# Mutating a minibinder against phosphoserine phosphatase

The binder covers a largely helical surface of phosphoserine phosphatase from Saccharomycodaceae, where leucines and alanines lie among polar and charged side chains. The structures and all effects on binding described here come from computer prediction, not from laboratory measurement.

Target sequence: MAYLTIIANNDSFDEKYLNEFLKINKLETFKQIVLSSNKAIRFELPENTDIFTQHDIQYPEDKPENLVAVVNNYNKFKPELAIFDMDSTLIYQEVIELIAFYANVEDKVKEITDRAMNNEIDFKESLTLRCSLLTGVPLETLYQEIIKKIVVTEGVPEFVKFLKGLGCKTGVISGGFEPFAKYIQQQLSLDYMKANNLVIEEGKLTGGLTGEIVDGQCKAVTLKRLAQENNIDIEKTLMVGDGGNDLLAMAAAGYGVAWNAKPAVQIQAPSRLNSKNMIDIAYIFGYNDEEIKNLI

Starting binder, 75 residues: NRYEKFLERNIKILKKLVKEDPSFKSILKQAESLLDEIDKQGGDLDDDDIEFLFDMGDFIAANYKGVDELYEKKK

Structure prediction before any mutation:
């Protein structure tokens, strides 16, 4: 059994747009399961799920920003472990960009990024070079300036509470730096946190790193390890991220979601969601407003 | 195998990309060979296989030119 969930991207459905969407996708005769009044509707589809994929969904006027549509095979998905990327996922910002602005090294960070994209250096070399730009920076001053600019993504606190209400363990695994991942862990009361560890001497960054480098393989291995250590079936795991370094973890998880990701990440991911409010994932999992409210 | 669907999706993407850029042929062939080995042996992937999956994903991301856009535009 396949399920199609559609969600309004602007508080409520535009009735004209919704009717055209139903028409071009041949859904007008299907029973509507209302998850949220005027905001979220679900359809049960024939066993033949290869008729509807993320690539087969048609949007009126070529403007999907009016609603989002997701297909999956779950009547109700109940994750037991949920892992999130931080940058552009739990928060709106890319912390490295905030740091580059603070340290007045935007051009140098861009140069390093361009070299990595041209395959002149690998991820580990790129990370090492970016960290070296922070040599001598007082950690406390950097930390205080950066956290002022961090904004948690809309719906993330609600979605984390929903997951906790399901009994789900939560974590953040970030290719960024530990002080900021720790900050987000504390703000959202997440059970697990893993990020790159900066070397600090006399309150200042040395530009060095210590411990395991958090790359895409590391994220996937860590998700699997956390599931095993907690006796959680891998099929009951969730991975949410936006970047290429989240793709392996999304593939390893029982359910992987590319969250407002770049097109190249979206086409490789097992699923995707391009919406404004992260609580919308709960509708994708089959929960209605009453069920969500009772779990938060 | 957890990565089999990821590999299958990326093989489909690579086949479309090869039509526009032959430089993808080598990665496509490696991906197809890995999928064939999974089908034959049904075994778990080793660390080298997982590294290839990561490298393939990064290579596609760096060279992606909106494959869906190319096929979705009305002719």
């Amino acid at each position: 059994m396949a399920y199609l969930t559609i969600i309004a991207n602007n508080d409520s459905f535009d009735e004209k747009y919704l009717n055209e969407f139903l028409k071009i996708n041949k859904l007008e005769t299907f029973k509507q399961i209302v998850l949220s009044s005027n905001k979220a509707i679900r359809f049960e589809l024939p066993e033949n799920t290869d008729i509807f994929t993320q690539h087969d969904i048609q949007y009126p006027e070529d403007k999907p920003e009016n609603l989002v549509a997701v297909v999956n095979n779950y009547n109700k998905f109940k994750p037991e472990l949920a892992i999130f990327d931080m940058d552009s996922t739990l928060i709106y910002q890319e912390v490295i960009e905030l740091i580059a602005f603070y340290a007045n090294v935007e051009d140098k960070v861009k140069e390093i990024t361009d070299r990595a994209m041209n395959n002149e250096i690998d991820f580990k070399e790129s990370l090492t070079l970016r960290c070296s730009l922070l040599t001598g920076v007082p950690l406390e001053t950097l930390y205080q300036e950066i956290i002022k600019k961090i904004v948690v993504t809309e719906g993330v606190p609600e979605f984390v509470k929903f997951l906790k209400g399901l009994g789900c363990k939560t974590g953040v695994i970030s290719g960024g730096f530990e002080p900021f991942a720790k900050y987000i862990q504390q703000q959202l009361s997440l059970d697990y946190m893993k990020a790159n560890n900066l070397v600090i001497e006399e309150g200042k960054l040395t530009g060095g790193l210590t411990g395991e480098i958090v790359d895409g393989q590391c994220k996937a291995v860590t998700l699997k390890r956390l599931a095993q250590e907690n006796n959680i079936d891998i099929e009951k795991t969730l991975m949410v991220g936006d970047g290429g370094n989240d793709l392996l973890a999304m593939a390893a998880a029982g359910y992987g979601v590319a969250w407002n990701a770049k097109p190249a990440v979206q086409i490789q991911a097992p699923s995707r969601l391009n919406s404004k409010n992260m609580i919308d994932i709960a509708y994708i999992f089959g929960y209605n407003d009453e069920e969500i409210k009772n779990l938060i | 195998n957890r990565y089999e669907k990821f590999l299958e999706r990326n093989i489909k993407i690579l086949k479309k990309l090869v039509k526009e850029d032959p430089s993808f042929k080598s990665i496509l062939k490696q991906a197809e060979s890995l999928l064939d080995e999974i089908d034959k042996q049904g075994g778990d992937l080793d660390d080298d296989d997982i590294e290839f999956l990561f490298d393939m994903g990064d290579f596609i991301a760096a060279n992606y030119k909106g494959v869906d856009e190319l096929y979705e535009k009305k002719k």

Each mutant carries one mutation in the binder and is compared with the incumbent, the best design up to that point.

1. What happens with arginine in place of Tyr3? This tyrosine, in the binder's first helix, hydrogen-bonds to the target's Lys224 and rests against Lys224, Leu248, Ala251 and Ala252. Predicted affinity decreases, and the mutant has no reliable bound position. Arginine probably suits the nonpolar patch less well than a ring does, and it brings positive charge near a lysine.

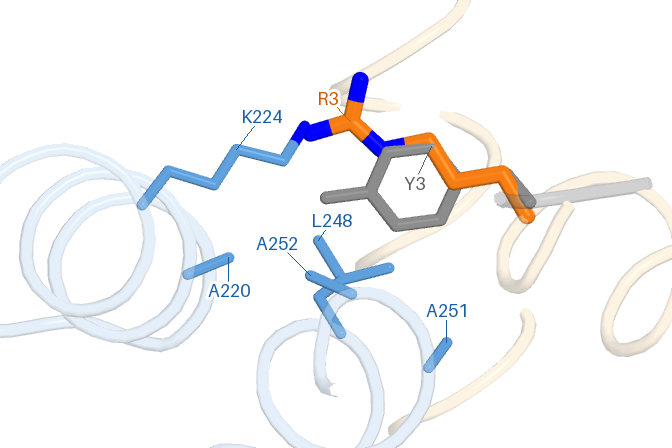
Arginine in place of Tyr3, overlaid on the earlier pose near Lys224 and Leu248, with the old side chain gray, the new one orange and target residues blue. Each close-up shows one of several predicted models, with close polar atoms joined by dashes; the description keeps to bonds found in a majority of the models.

2. How does asparagine in place of Asp58 fare? The aspartate, in the third helix, has no consistent contact with the target. Predicted affinity increases, and this mutant becomes the incumbent. Asn58 only grazes the target's Gly244, too little to explain the gain, though a neutral amide may be easier to hold near this surface than a negative charge.

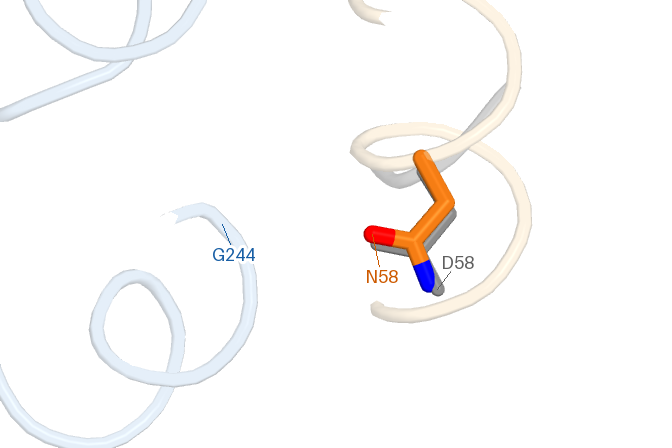
Asparagine in place of Asp58, with the target's Gly244.

3. What does isoleucine in place of Arg2 do? The arginine forms a salt bridge with the target's Glu235, lies against Ile234 and Ala252, and hydrogen-bonds to the backbone of Ala252 and Ala253. Predicted affinity decreases sharply. No dependable complex emerges, plausibly because isoleucine offers neither the charge nor the hydrogen-bond donors that anchor this end of the first helix.

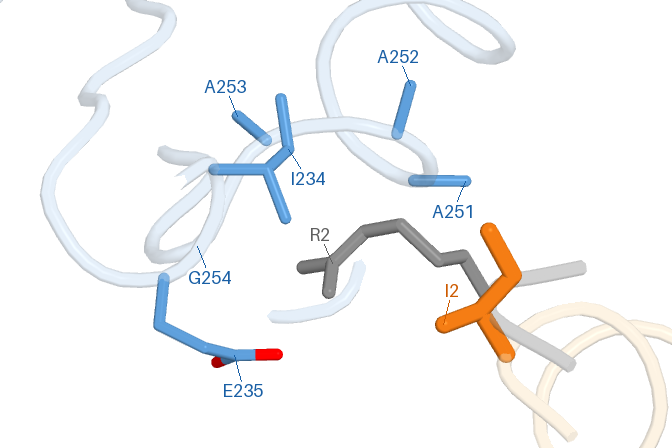
Isoleucine in place of Arg2, overlaid on the earlier pose near the target's Glu235, Ala252 and Ala253.

4. What comes of leucine in place of Phe6? The ring projects from the first helix onto the target's Leu247, Leu248 and Ala251. The result is a large decrease in predicted affinity, with the binder's placement left uncertain. Leucine is hydrophobic too, so the patch appears to need the size or flat face of the ring.

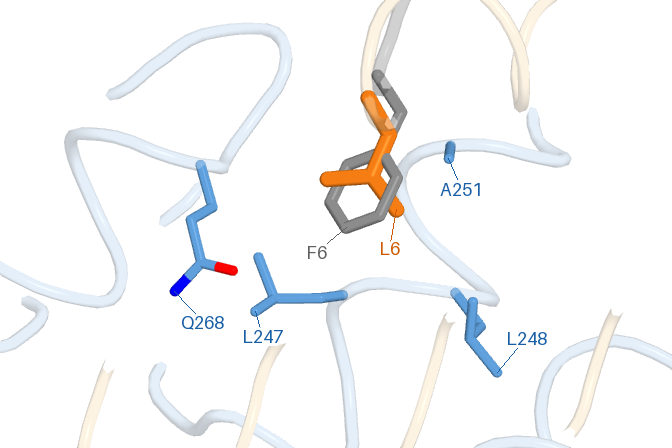
Leucine in place of Phe6, with the target's Leu247, Leu248 and Ala251.

5. And tyrosine in place of Asn10? One helical turn further along, the asparagine sits against the target's Gln268. Predicted affinity decreases steeply, and the mutant cannot be placed with confidence. A large ring may simply not fit where the small amide meets the target.

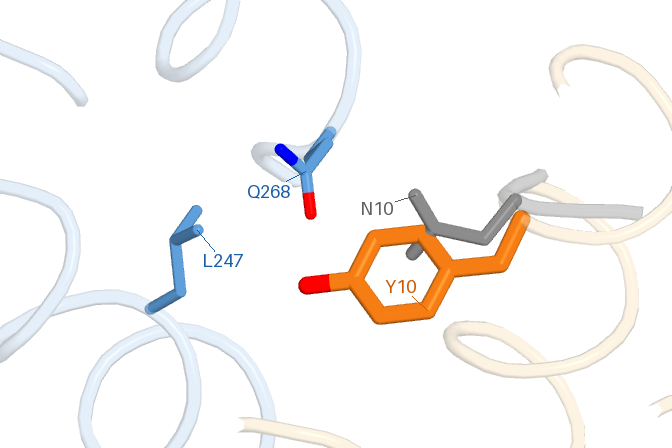
Tyrosine in place of Asn10, overlaid on the earlier pose near the target's Leu247 and Gln268.

6. What is the effect of aspartate in place of Tyr64? In the starting design this fourth-helix tyrosine lay against the target's Pro263, Ala264 and Ile267, but in the incumbent it has no stable contact. Predicted affinity increases, so the mutation is kept alongside Asn58. Asp64 brushes the target's Lys262 and Ala264, while the binder's Tyr3 loses its hydrogen bond to the target's Lys224. The contacts are too light to settle the cause, but shedding an idle, bulky ring may help the helix settle.

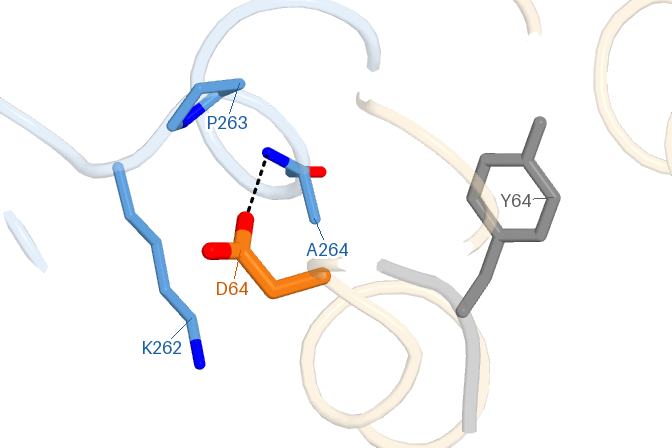
Aspartate in place of Tyr64, with the old binder overlaid on the new pose near the target's Lys262, Pro263 and Ala264.

7. What follows from glutamine in place of Ala61? This third-helix alanine just reaches the target's Ala264, Val265 and Gln268. Predicted affinity is essentially unchanged, and the incumbent stays. Gln61 rests on the target's Ala264, and the binder's Arg9 gains a hydrogen bond to the backbone of the target's Ala269. There seems to be room for a longer side chain, but little reward.

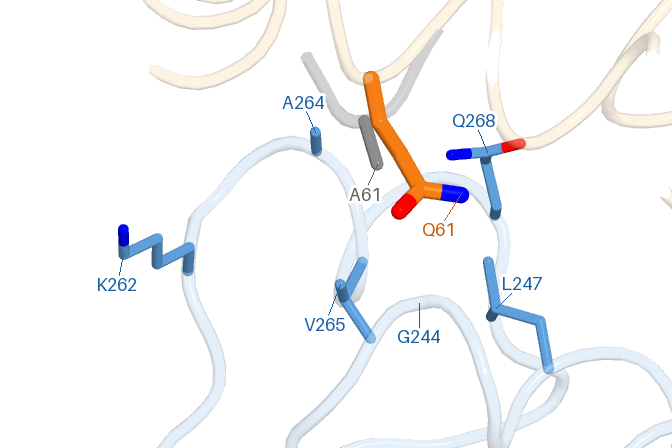
Glutamine in place of Ala61, with the target's Ala264, Val265 and Gln268.

8. How does the binder respond to methionine in place of Phe6? The phenylalanine still covers the target's Leu247, Leu248 and Ala251. Predicted affinity decreases greatly, and no convincing binding position is found. Flexible methionine, like branched leucine, apparently cannot reproduce the broad, rigid surface of the ring.

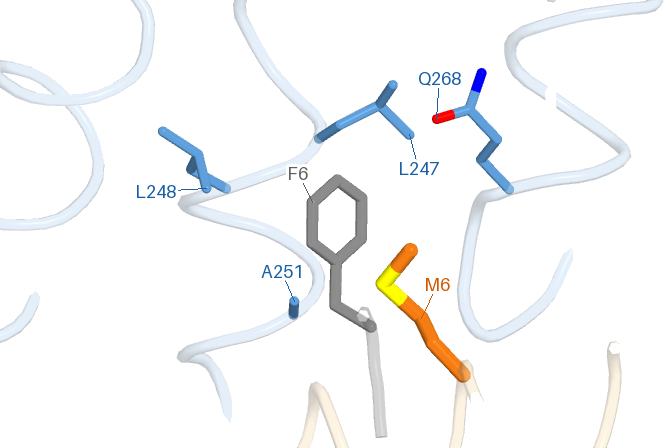
Methionine in place of Phe6, with the target's Leu247, Leu248 and Ala251.

9. What about lysine in place of Tyr3? The tyrosine now lies on the target's Leu248, Ala251 and Ala252. A large decrease in predicted affinity follows, again without a trustworthy complex. As with arginine, the likely trouble is a flexible, positive side chain on a nonpolar patch beside the target's Lys224.

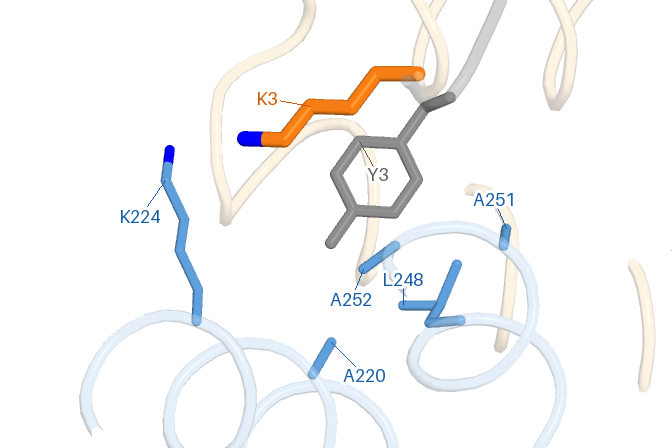
Lysine in place of Tyr3, overlaid on the earlier pose near the target's Lys224, Leu248 and Ala252.

10. What happens with tryptophan in place of Tyr3? The starting point is the same ring on the target's Leu248, Ala251 and Ala252. Predicted affinity decreases. Trp3 keeps those contacts and also reaches the target's Lys224. The binder's Arg2 shifts toward the target's Ala253 and Gly254, trading its backbone hydrogen bond at Ala252 for one at Gly254. The larger ring may disturb the seating of the helix, though the contacts alone do not account for the loss.

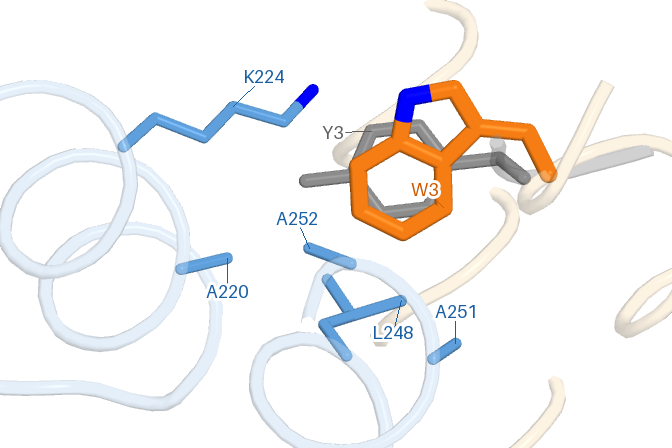
Tryptophan in place of Tyr3, with the target's Lys224, Leu248, Ala251 and Ala252.

11. How does leucine in place of Glu51 turn out? The glutamate, in the third helix, makes only glancing contact with the target's Gln217. Here predicted affinity decreases. Leucine touches Gln217 just as lightly, while the binder's Tyr3 regains its hydrogen bond to the target's Lys224 and Arg2 reaches the target's Ala253. These contacts do not explain the decrease; perhaps a mostly exposed position prefers a polar residue.

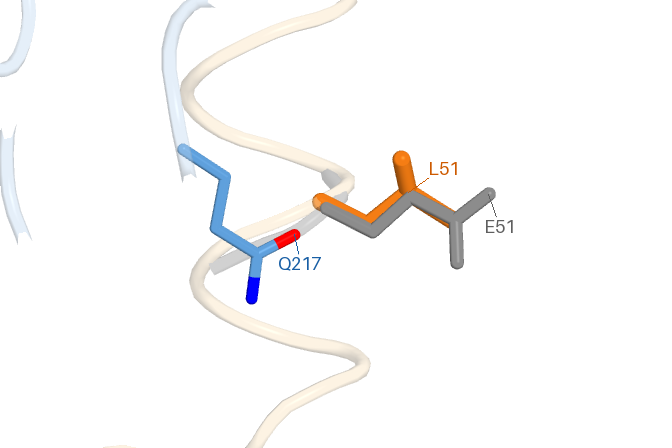
Leucine in place of Glu51, with the target's Gln217.

12. What does serine in place of Phe54 do? This third-helix ring presses against the target's Gly216, Asn245 and Leu248. Predicted affinity increases, making a new incumbent with Ser54, Asn58 and Asp64. The serine hydrogen-bonds to the backbone of the target's Gln217. In the first helix, Arg2 gains contact with the target's Ala253 and Gly254 and Arg9 with Gln268, while Tyr3 leaves Ala251. A small hydroxyl probably suits this partly polar spot and lets the binder reseat itself.

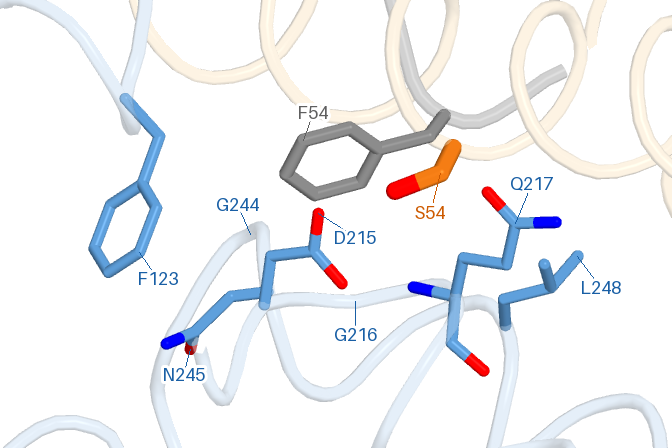
Serine in place of Phe54, with the target's Gly216, Gln217, Asn245 and Leu248.

13. And serine in place of Ile50? A turn earlier in the same helix, the isoleucine leans on the target's Gln217. Predicted affinity holds about level, so the mutation is not kept. Ser50 hydrogen-bonds to Gln217, and the binder's Tyr3 recovers the target's Lys224 and Ala251. However, Arg2 loses the target's Ala253 and Gly254, and Asp64 loses Lys262. Gains and losses seem to cancel.

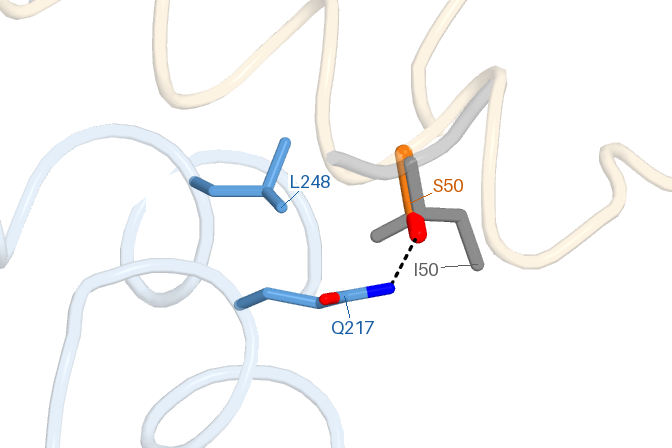
Serine in place of Ile50, with the target's Gln217 and Leu248.

14. What comes of tyrosine in place of Ile13? This first-helix isoleucine nestles against the target's Ile267 and Gln268. Predicted affinity decreases. Tyr13 retains only Ile267, and the binder's Arg9, Asn58 and Asp64 lose their packing against the target's Gln268, Gly244 and Lys262, respectively. The ring may push the binder out of position, which new contacts from its Arg9 to the target's Pro270, and its Leu70 to Pro263 and Gln266, evidently do not offset.

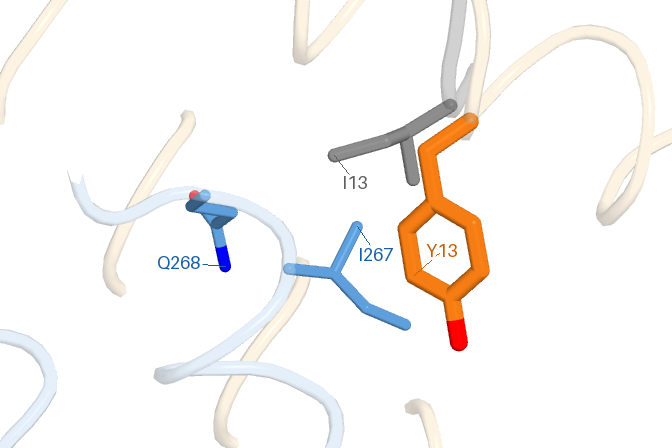
Tyrosine in place of Ile13, with the target's Ile267 and Gln268.

15. What is the effect of glycine in place of Asp64? In the incumbent, the aspartate sits against the target's Lys262 and Ala264 and hydrogen-bonds to the backbone of Ala264. Predicted affinity stays about the same, and Asp64 is retained. Glycine hardly reaches Ala264. The binder's Glu72 gains a salt bridge with the target's Arg272 and takes over contact with Ile267 from the binder's Tyr71. The aspartate's charge therefore seems dispensable, although these new contacts may compensate for it.

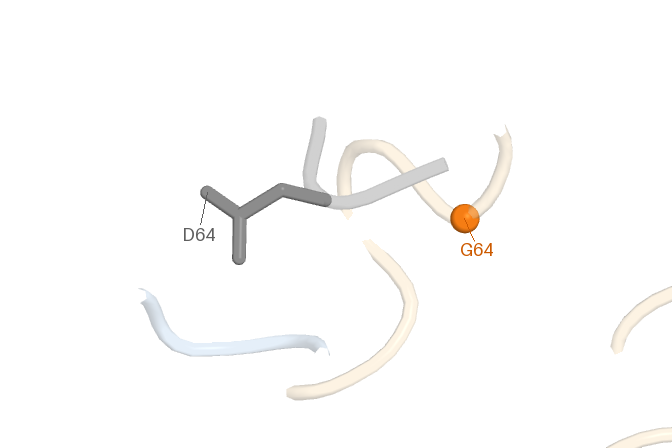
Glycine in place of Asp64, with the old binder overlaid on the new pose and no target residue near enough to draw.

16. What about isoleucine in place of Asp64? The same contacts with the target's Lys262 and Ala264 are at stake. Predicted affinity decreases by a wide margin. Ile64 finds no lasting partner, the binder's Asn58 comes away from the target's Gly244, and its Lys75 meets the target's Asp62. Taken with tyrosine, aspartate and glycine, this suggests that the position accepts small or polar residues more readily than hydrophobic bulk.

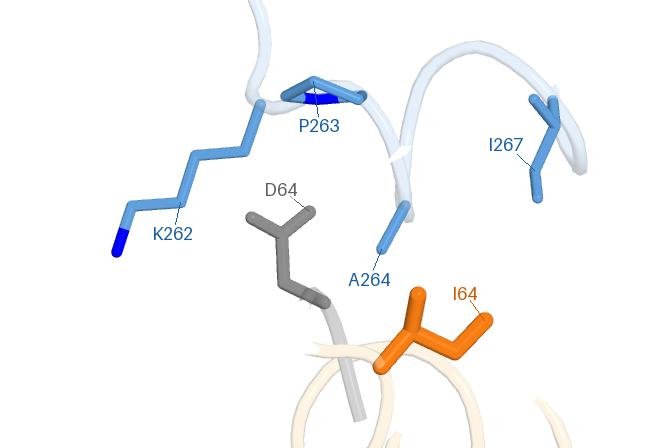
Isoleucine in place of Asp64, with the target's Lys262, Pro263, Ala264 and Ile267.

17. How does tyrosine in place of Asp68 fare? This fourth-helix aspartate rests on the target's Pro263. There is no real change in predicted affinity, and the incumbent stands. Tyr68 only skims the proline. The binder's Glu72 and Tyr3 pick up the target's Pro263 and Lys224, respectively, while Arg2 loses Ala253. The ring seems to find little to grip at this edge.

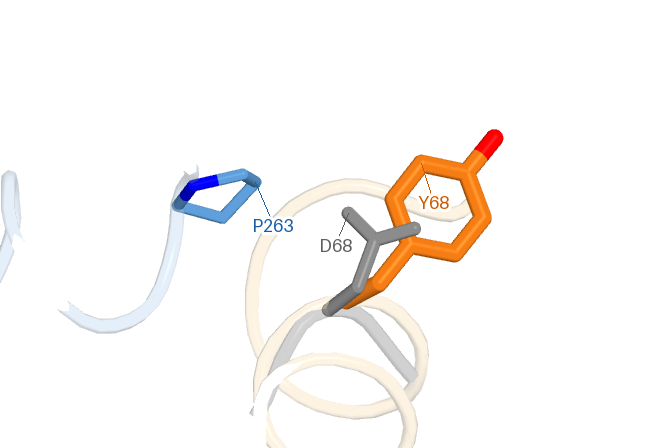
Tyrosine in place of Asp68, with the target's Pro263.

The best design overall is mutant 12, with serine in place of Phe54, asparagine in place of Asp58 and aspartate in place of Tyr64. Its predicted affinity is greatly increased over the start, and its interface is modelled with confidence.

Final binder: NRYEKFLERNIKILKKLVKEDPSFKSILKQAESLLDEIDKQGGDLDDDDIEFLSDMGNFIAANDKGVDELYEKKK

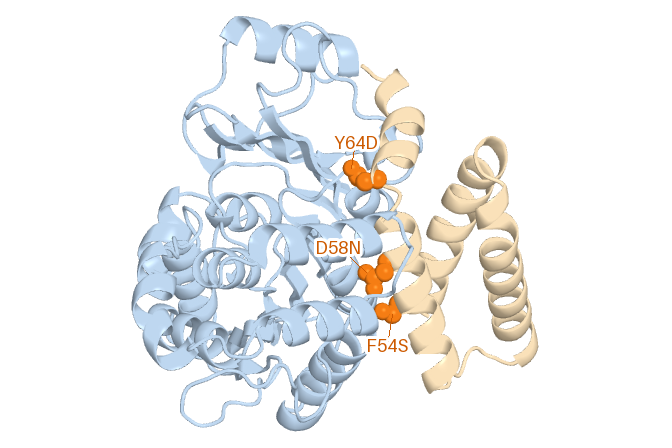
The whole final complex, with the target pale blue, the binder pale orange and the side chains that differ from the start as orange spheres.

What does this target want from a binder? In the first helix, the predictions favor arginine at position 2 for the target's Glu235 and nearby backbone, tyrosine at 3 over Leu248 and Ala252, and phenylalanine at 6 on Leu247, Leu248 and Ala251. Compact Asn10 and Ile13 suit the region around the target's Gln268, which the binder's Arg9, Gly57 and Ile60 also contact.

Further along, the predictions favor small polar side chains: Ser54 for the backbone of the target's Gln217, Asn58 for Gly244 and the backbone of Asn245, and aspartate at 64 near Lys262 and Ala264, where glycine does about as well. Binder positions 50, 61 and 68 each tolerate the one alternative tried.

The computed results argue against isoleucine at binder position 2, positive charge or a larger ring at 3, leucine or methionine at 6, tyrosine at 10 or 13, and leucine at 51. They also disfavor the original phenylalanine at 54, negative charge at 58 and hydrophobic bulk at 64.